# Substitutions in a minibinder against a bis(5'-nucleosyl)-tetraphosphatase

The starting design was an 85-residue helical minibinder against the asymmetrical bis(5'-nucleosyl)-tetraphosphatase from Eubacteriales. All structures and binding outcomes here were computed, not measured.

Target: MQYEVSSGAVVFTRKDNDIYFVIVKSLEGFYGFPKGHIEGNETEEETALRELYEEIGIRPQIIVGFRTTDEHPIPDKKDVIKRIIYFLAEYDNQQICYQEEELEGAYLVTYEEAMNAFQFESSKRILNEAKEFIE

Starting design: NKSGIIEILLALAAAAKSKELAKRIREVVKIAEEIPSDEIDDFYEVYYGLKDLLEKGKITVDEMAEQLEKFFLVKKARWKKKKAQ

Binder helix 3 laid Y44 and Y48 along target residues H72 to D76, paired E45 with target K35, and set V46, L50 and L53 against the aromatic patch of target F30 and F120. Helix 4 covered target L27 and E28, while the backbone at the start of helix 1 hydrogen-bonded to target D76.

A script chose the substitutions and applied them to the current lead, initially the starting design. Residues below are the binder's unless marked as the target's.

## 1. L53Q+K70L

L53 rested against target F120, and K70 lay along target E28, hydrogen-bonding to its backbone. For predicted binding, the pair was strongly detrimental. Q53 bonded to the backbone of target Q119, L70 only grazed target E28, and L50 lost target F120. Lost hydrophobic contact or the missing lysine bond could have been responsible.

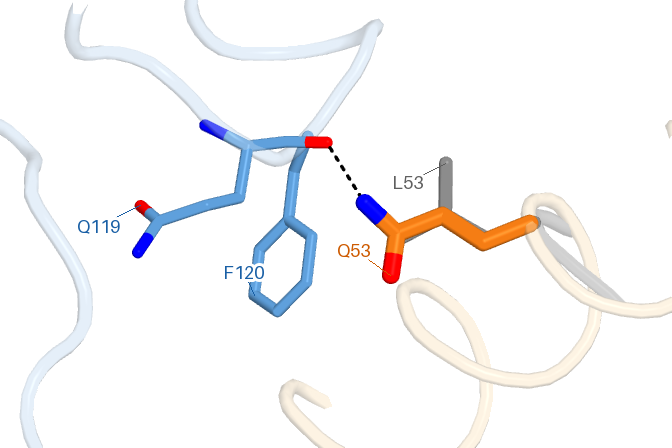
L53Q near target Q119 and F120, with the old side chain gray, the new one orange and target residues blue. These views use one predicted model apiece and draw its polar contacts as dashes; the discussion ignores those that don't recur across predictions.

## 2. E33A+R78K

E33, in helix 2, had no stable target contact; R78, in helix 4, hydrogen-bonded to the backbone of target E101. With both substitutions, modelled binding appeared essentially unaffected, and neither was kept. K78 formed a salt bridge with target E102, perhaps an even trade.

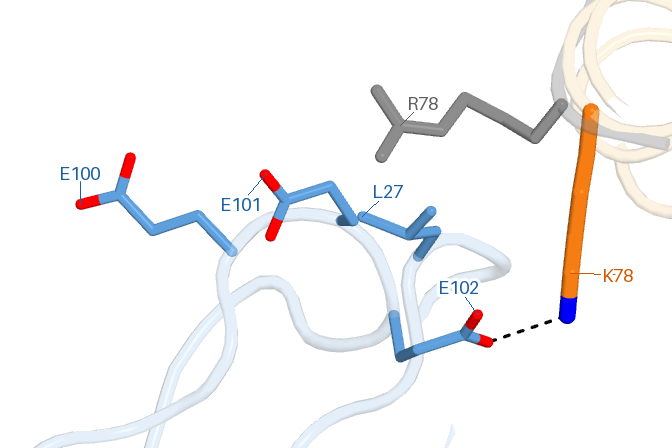
R78K with target L27, E100, E101 and E102.

## 3. G4K

G4 bonded to target D76 through its backbone. With G4K applied, binding was predicted to stay about flat, so the current lead stood. K4 kept that bond and leaned on target P75 and D76, but losses elsewhere, at target D76 and K77, may have offset this.

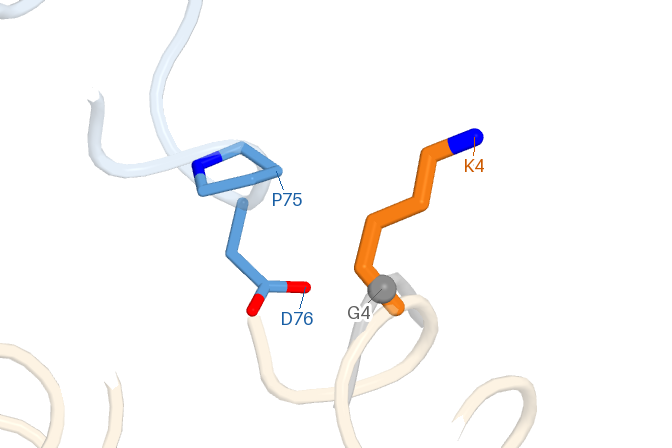
G4K beside target P75 and D76.

## 4. D41L+L53W

Loop residue D41 hydrogen-bonded to target H37, salt-bridged target K82 and touched target I74; L53 contacted target F120. The mutant's predicted binding was greatly diminished. L41 made no lasting contact, W53 shifted to target Q119, and L50 lost target F120. Both the removed polar bonds and the oversized ring were plausible causes.

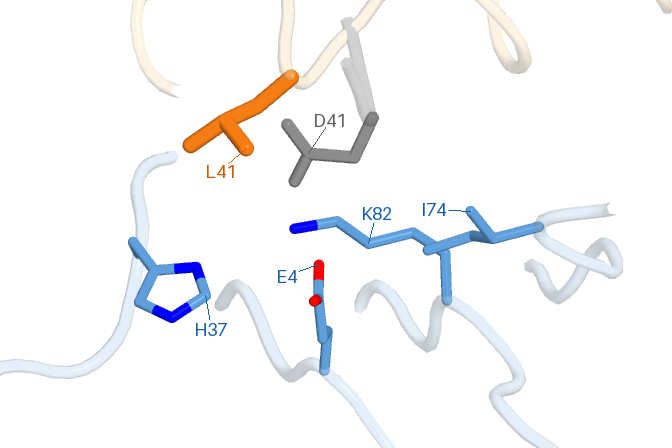
D41L with target E4, H37, I74 and K82.

## 5. Y44F+L53K

Y44 lay across target I74, P75 and D76, hydrogen-bonding to the last; L53 met target F120. The computed call was worse binding. F44 kept the packing without the hydrogen bond, and K53 only brushed target Q119 and F120. Either the missing hydroxyl or the lost leucine could have mattered.

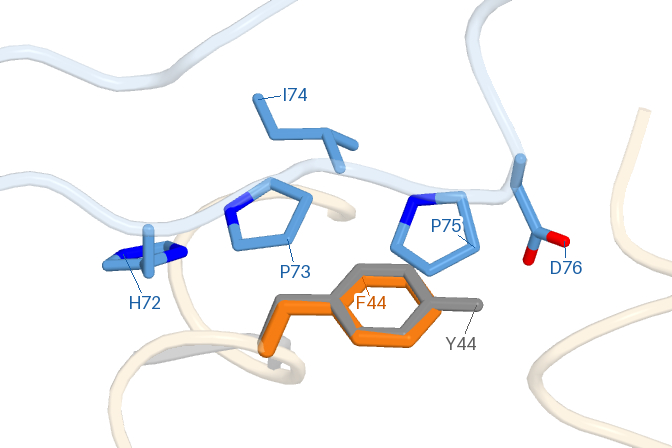
Y44F against target residues H72 to D76.

## 6. S3K+I6K

In helix 1, the S3 backbone bonded to target D76, while I6 had no consistent target partner. For binding, the pair was predicted to be beneficial, and this design became the current lead. K3 kept the backbone bond and K6 stayed out of contact, so the contacts did not explain the gain.

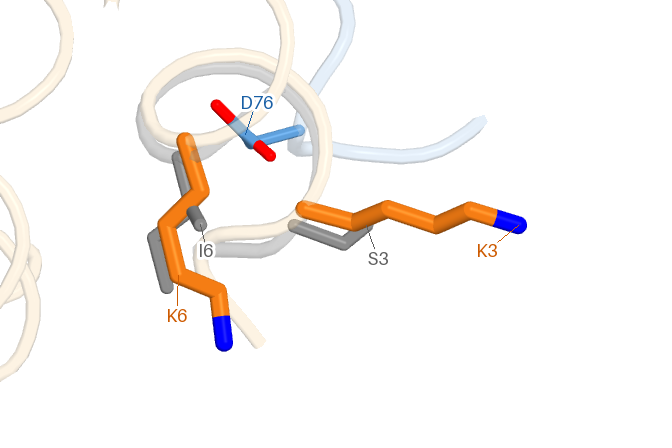
S3K and I6K with target D76.

## 7. E39Y

E39 sat in the loop before helix 3, without a settled target contact. In the presence of E39Y, modelled binding appeared enhanced, and the substitution joined the current lead. Y39 found no partner either, while S37 and I40 lost target K77 and D41 lost target I74. These changes offered no clear reason for the improvement.

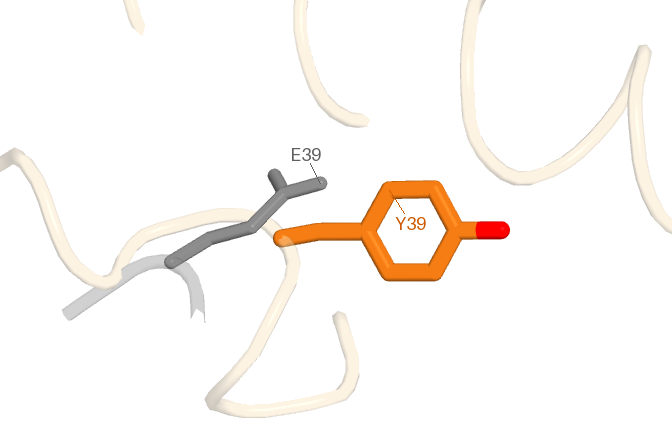
E39Y, with the old binder laid onto the new pose and no target residue close enough to draw.

## 8. F71M+R78W

In helix 4, F71 touched target E28, and R78 met target L27 and the backbone of target E101. With these substitutions applied, binding was expected to go down. M71 and W78 kept the same contacts, leaving the decline unexplained, although losing a positive charge near target glutamates may have contributed.

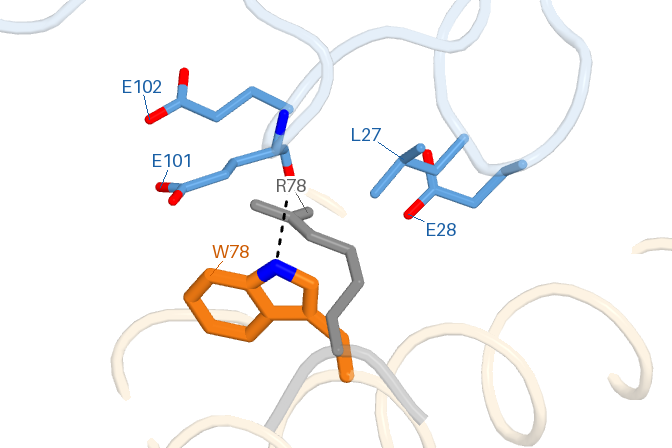
R78W with target L27, E28, E101 and E102.

## 9. L53F+Q85I

L53 sat against target F120; the C-terminal Q85 had no regular contact. This mutant's computed binding was sharply diminished. F53 settled on target Q119 instead, and I85 remained free. This suggested that leucine's shape mattered beyond its hydrophobicity, though L53F was not tested alone.

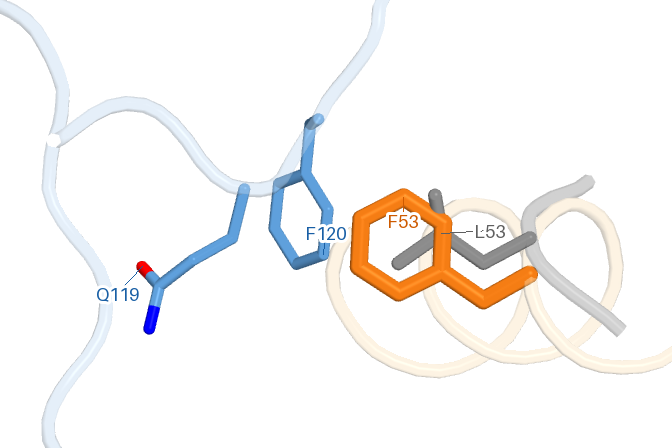
L53F near target Q119 and F120.

## 10. E45Q

E45 formed a salt bridge with target K35 and rested on target H72. The prediction came out worse. Q45 still touched target H72 but offered target K35 only a neutral hydrogen bond. Since glutamine is close to glutamate in size, the lost charge was the likely cause.

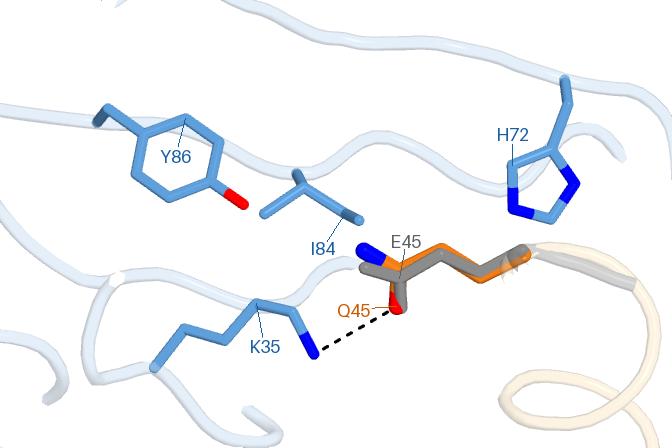
E45Q with target K35, H72, I84 and Y86.

## 11. K2E+V74D

K2, near the N-terminus, grazed target D76; V74, in helix 4, nestled against target L27 and E28. For modelled binding, the pair was highly detrimental. E2 reached target P73 and P75, D74 kept little contact, and backbone bonds to target D76 and E101 were lost. Aspartate probably suited neither a leucine nor a glutamate neighbour, but K2E may also have disturbed the start of helix 1.

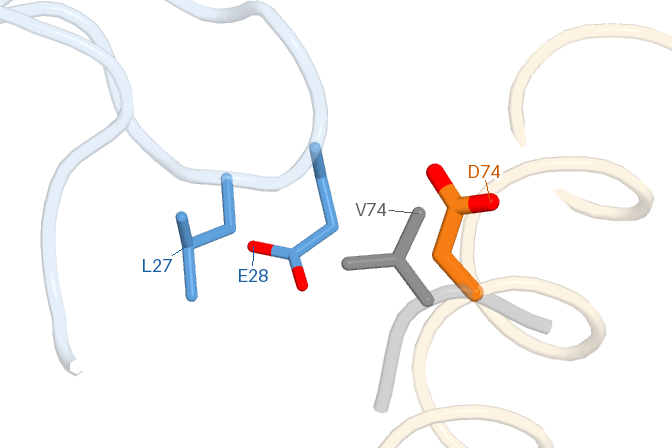
V74D beside target L27 and E28.

## 12. Y44A+K75R

Y44 covered target I74 to D76, and K75, in helix 4, lay against target E28 in a salt bridge. With both changed, predicted binding appeared much diminished. A44 scarcely reached the target, while R75 kept the bridge without the packing. Removing the ring seemed the likelier cause, despite new contacts from I5, I8 and F43 to the same target loop.

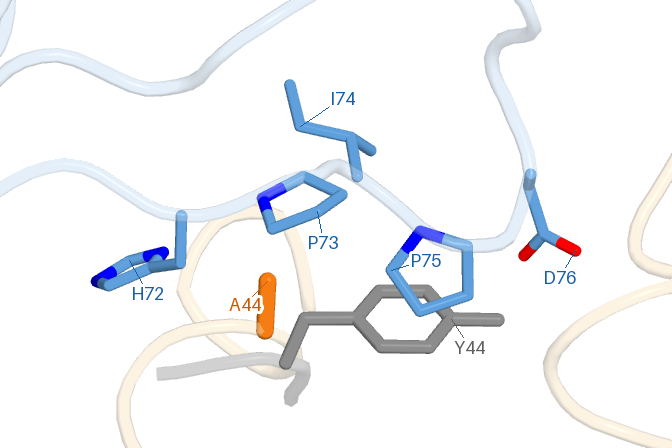
Y44A with target residues H72 to D76.

## 13. L50Q+Q67S

L50 spanned target F30 and F120, and Q67, in helix 4, also met target F30. Once the pair was applied, computed binding went down steeply. Q50 retained only target F30, which the shorter S67 hardly reached. Poorer coverage of the aromatic patch was the probable reason.

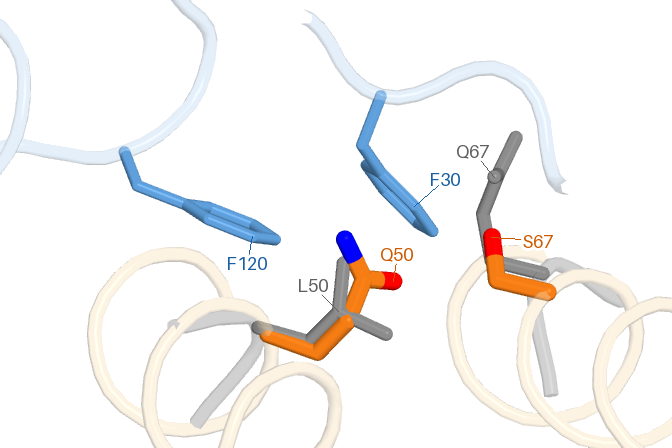
L50Q and Q67S with target F30 and F120.

## 14. E45P

E45 paired with target K35 and touched target H72. The proline mutant's predicted binding was diminished. P45 kept the histidine contact but lost the salt bridge, which pointed to charge, as E45Q had. Proline may also have strained helix 3.

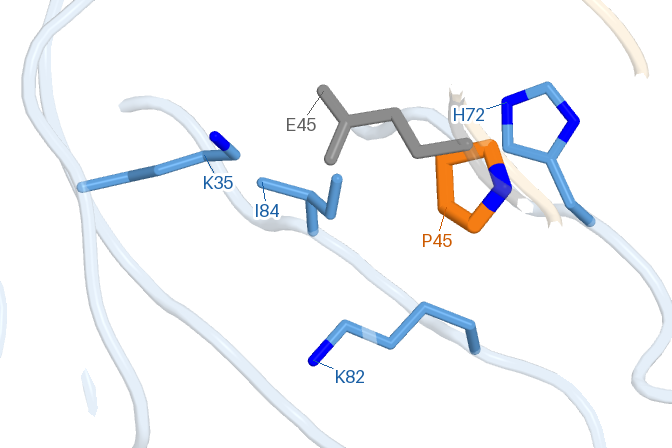
E45P with target K35, H72, K82 and I84.

## 15. N1D+D38E

N1 hydrogen-bonded to the backbone of target D76; loop residue D38 had no persistent contact. The modelled call was worse binding. D1 lost the bond and E38 remained unengaged. An acid near target D76 may have been repelled, though the substitutions were not separated.

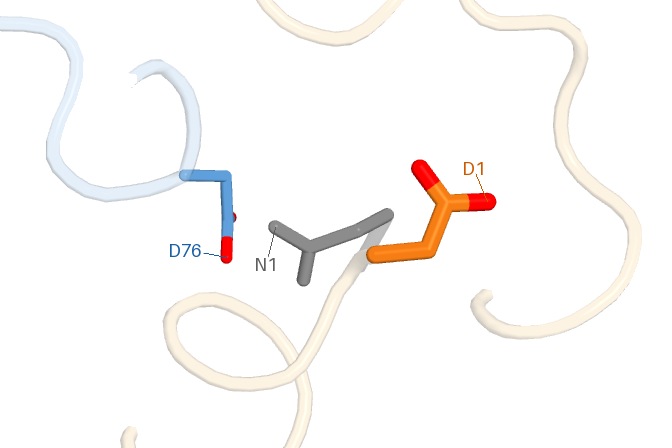
N1D near target D76.

## 16. K56R

K56, in helix 3, only skimmed target E121. For predicted binding, K56R was roughly neutral and was not kept. R56 lay more fully against that glutamate, but with the charge unchanged, this apparently added little.

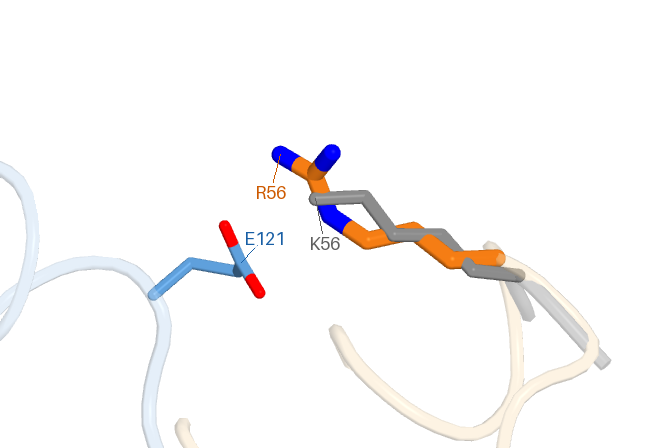
K56R beside target E121.

## 17. I5L+Y44H

I5, in helix 1, lightly touched target D76, while Y44 covered target I74 to D76. With both substitutions present, computed binding appeared severely diminished. L5 gained a backbone bond to target D76, but H44 contacted target I74 and K82, leaving target P75 and D76. The smaller, more polar ring probably could not reproduce tyrosine's fit.

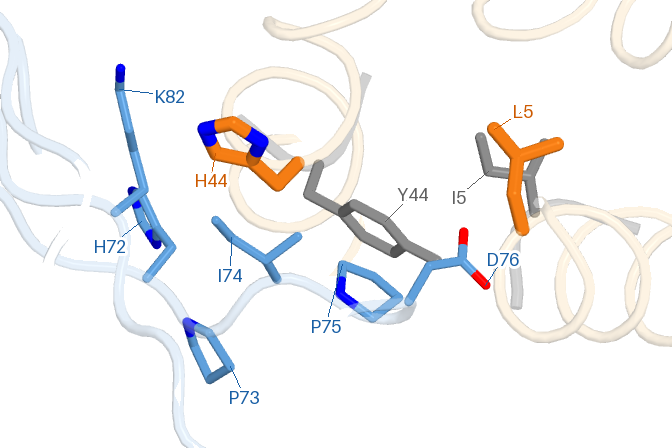
Y44H and I5L with target residues H72 to D76 and K82.

## 18. Q67E

Q67 leaned on target F30. With Q67E applied, binding was expected to stay about level, and the current lead was retained. E67 made the same contact, suggesting that reach mattered more here than charge.

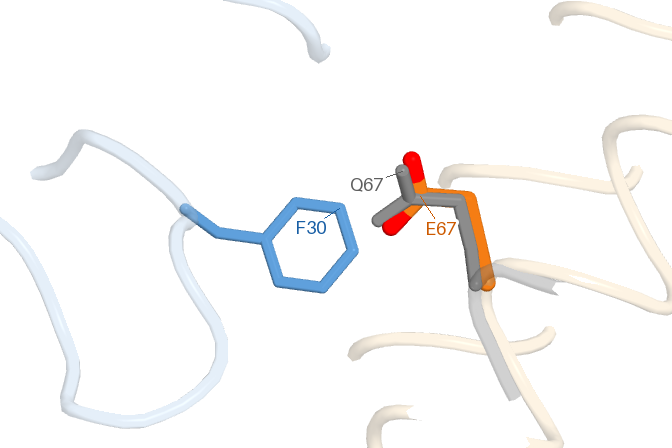
Q67E against target F30.

## The final design and what the predictions favored

The best design overall was design 7, carrying S3K+I6K+E39Y. It was predicted to bind better than the start, with a confidently modelled interface.

Final design: NKKGIKEILLALAAAAKSKELAKRIREVVKIAEEIPSDYIDDFYEVYYGLKDLLEKGKITVDEMAEQLEKFFLVKKARWKKKKAQ

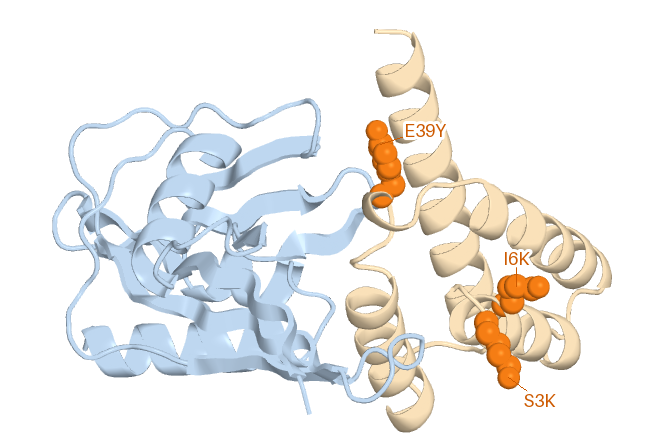
The final complex, with the target pale blue, the binder pale orange and the side chains of S3K, I6K and E39Y as orange spheres.

None of the retained substitutions added a direct contact of its own. Both gains made the binder's net charge more positive, but so did G4K, which changed little, so charge alone was no sure guide.

The predictions favored preserving the face of helix 3. The cleanest evidence was for an acid at position 45, opposite target K35. Paired substitutions also supported tyrosine at 44, with its ring on target I74 and P75 and its hydrogen bond to target D76, and leucines at 50 and 53 over the patch of target F30 and F120. Around that core, the better designs kept a small hydrophobic residue at 74 by target L27, a long side chain at 67, positive residues at 75 and 78 near target glutamates, D41 by target H37, and the N-terminal hydrogen bonds to target D76.

The predictions disfavored designs that removed the charge at 45, replaced the tyrosine at 44, made 50 or 53 polar, put an aromatic ring at 53, or introduced acids at 1, 2 or 74, near target D76 and E28.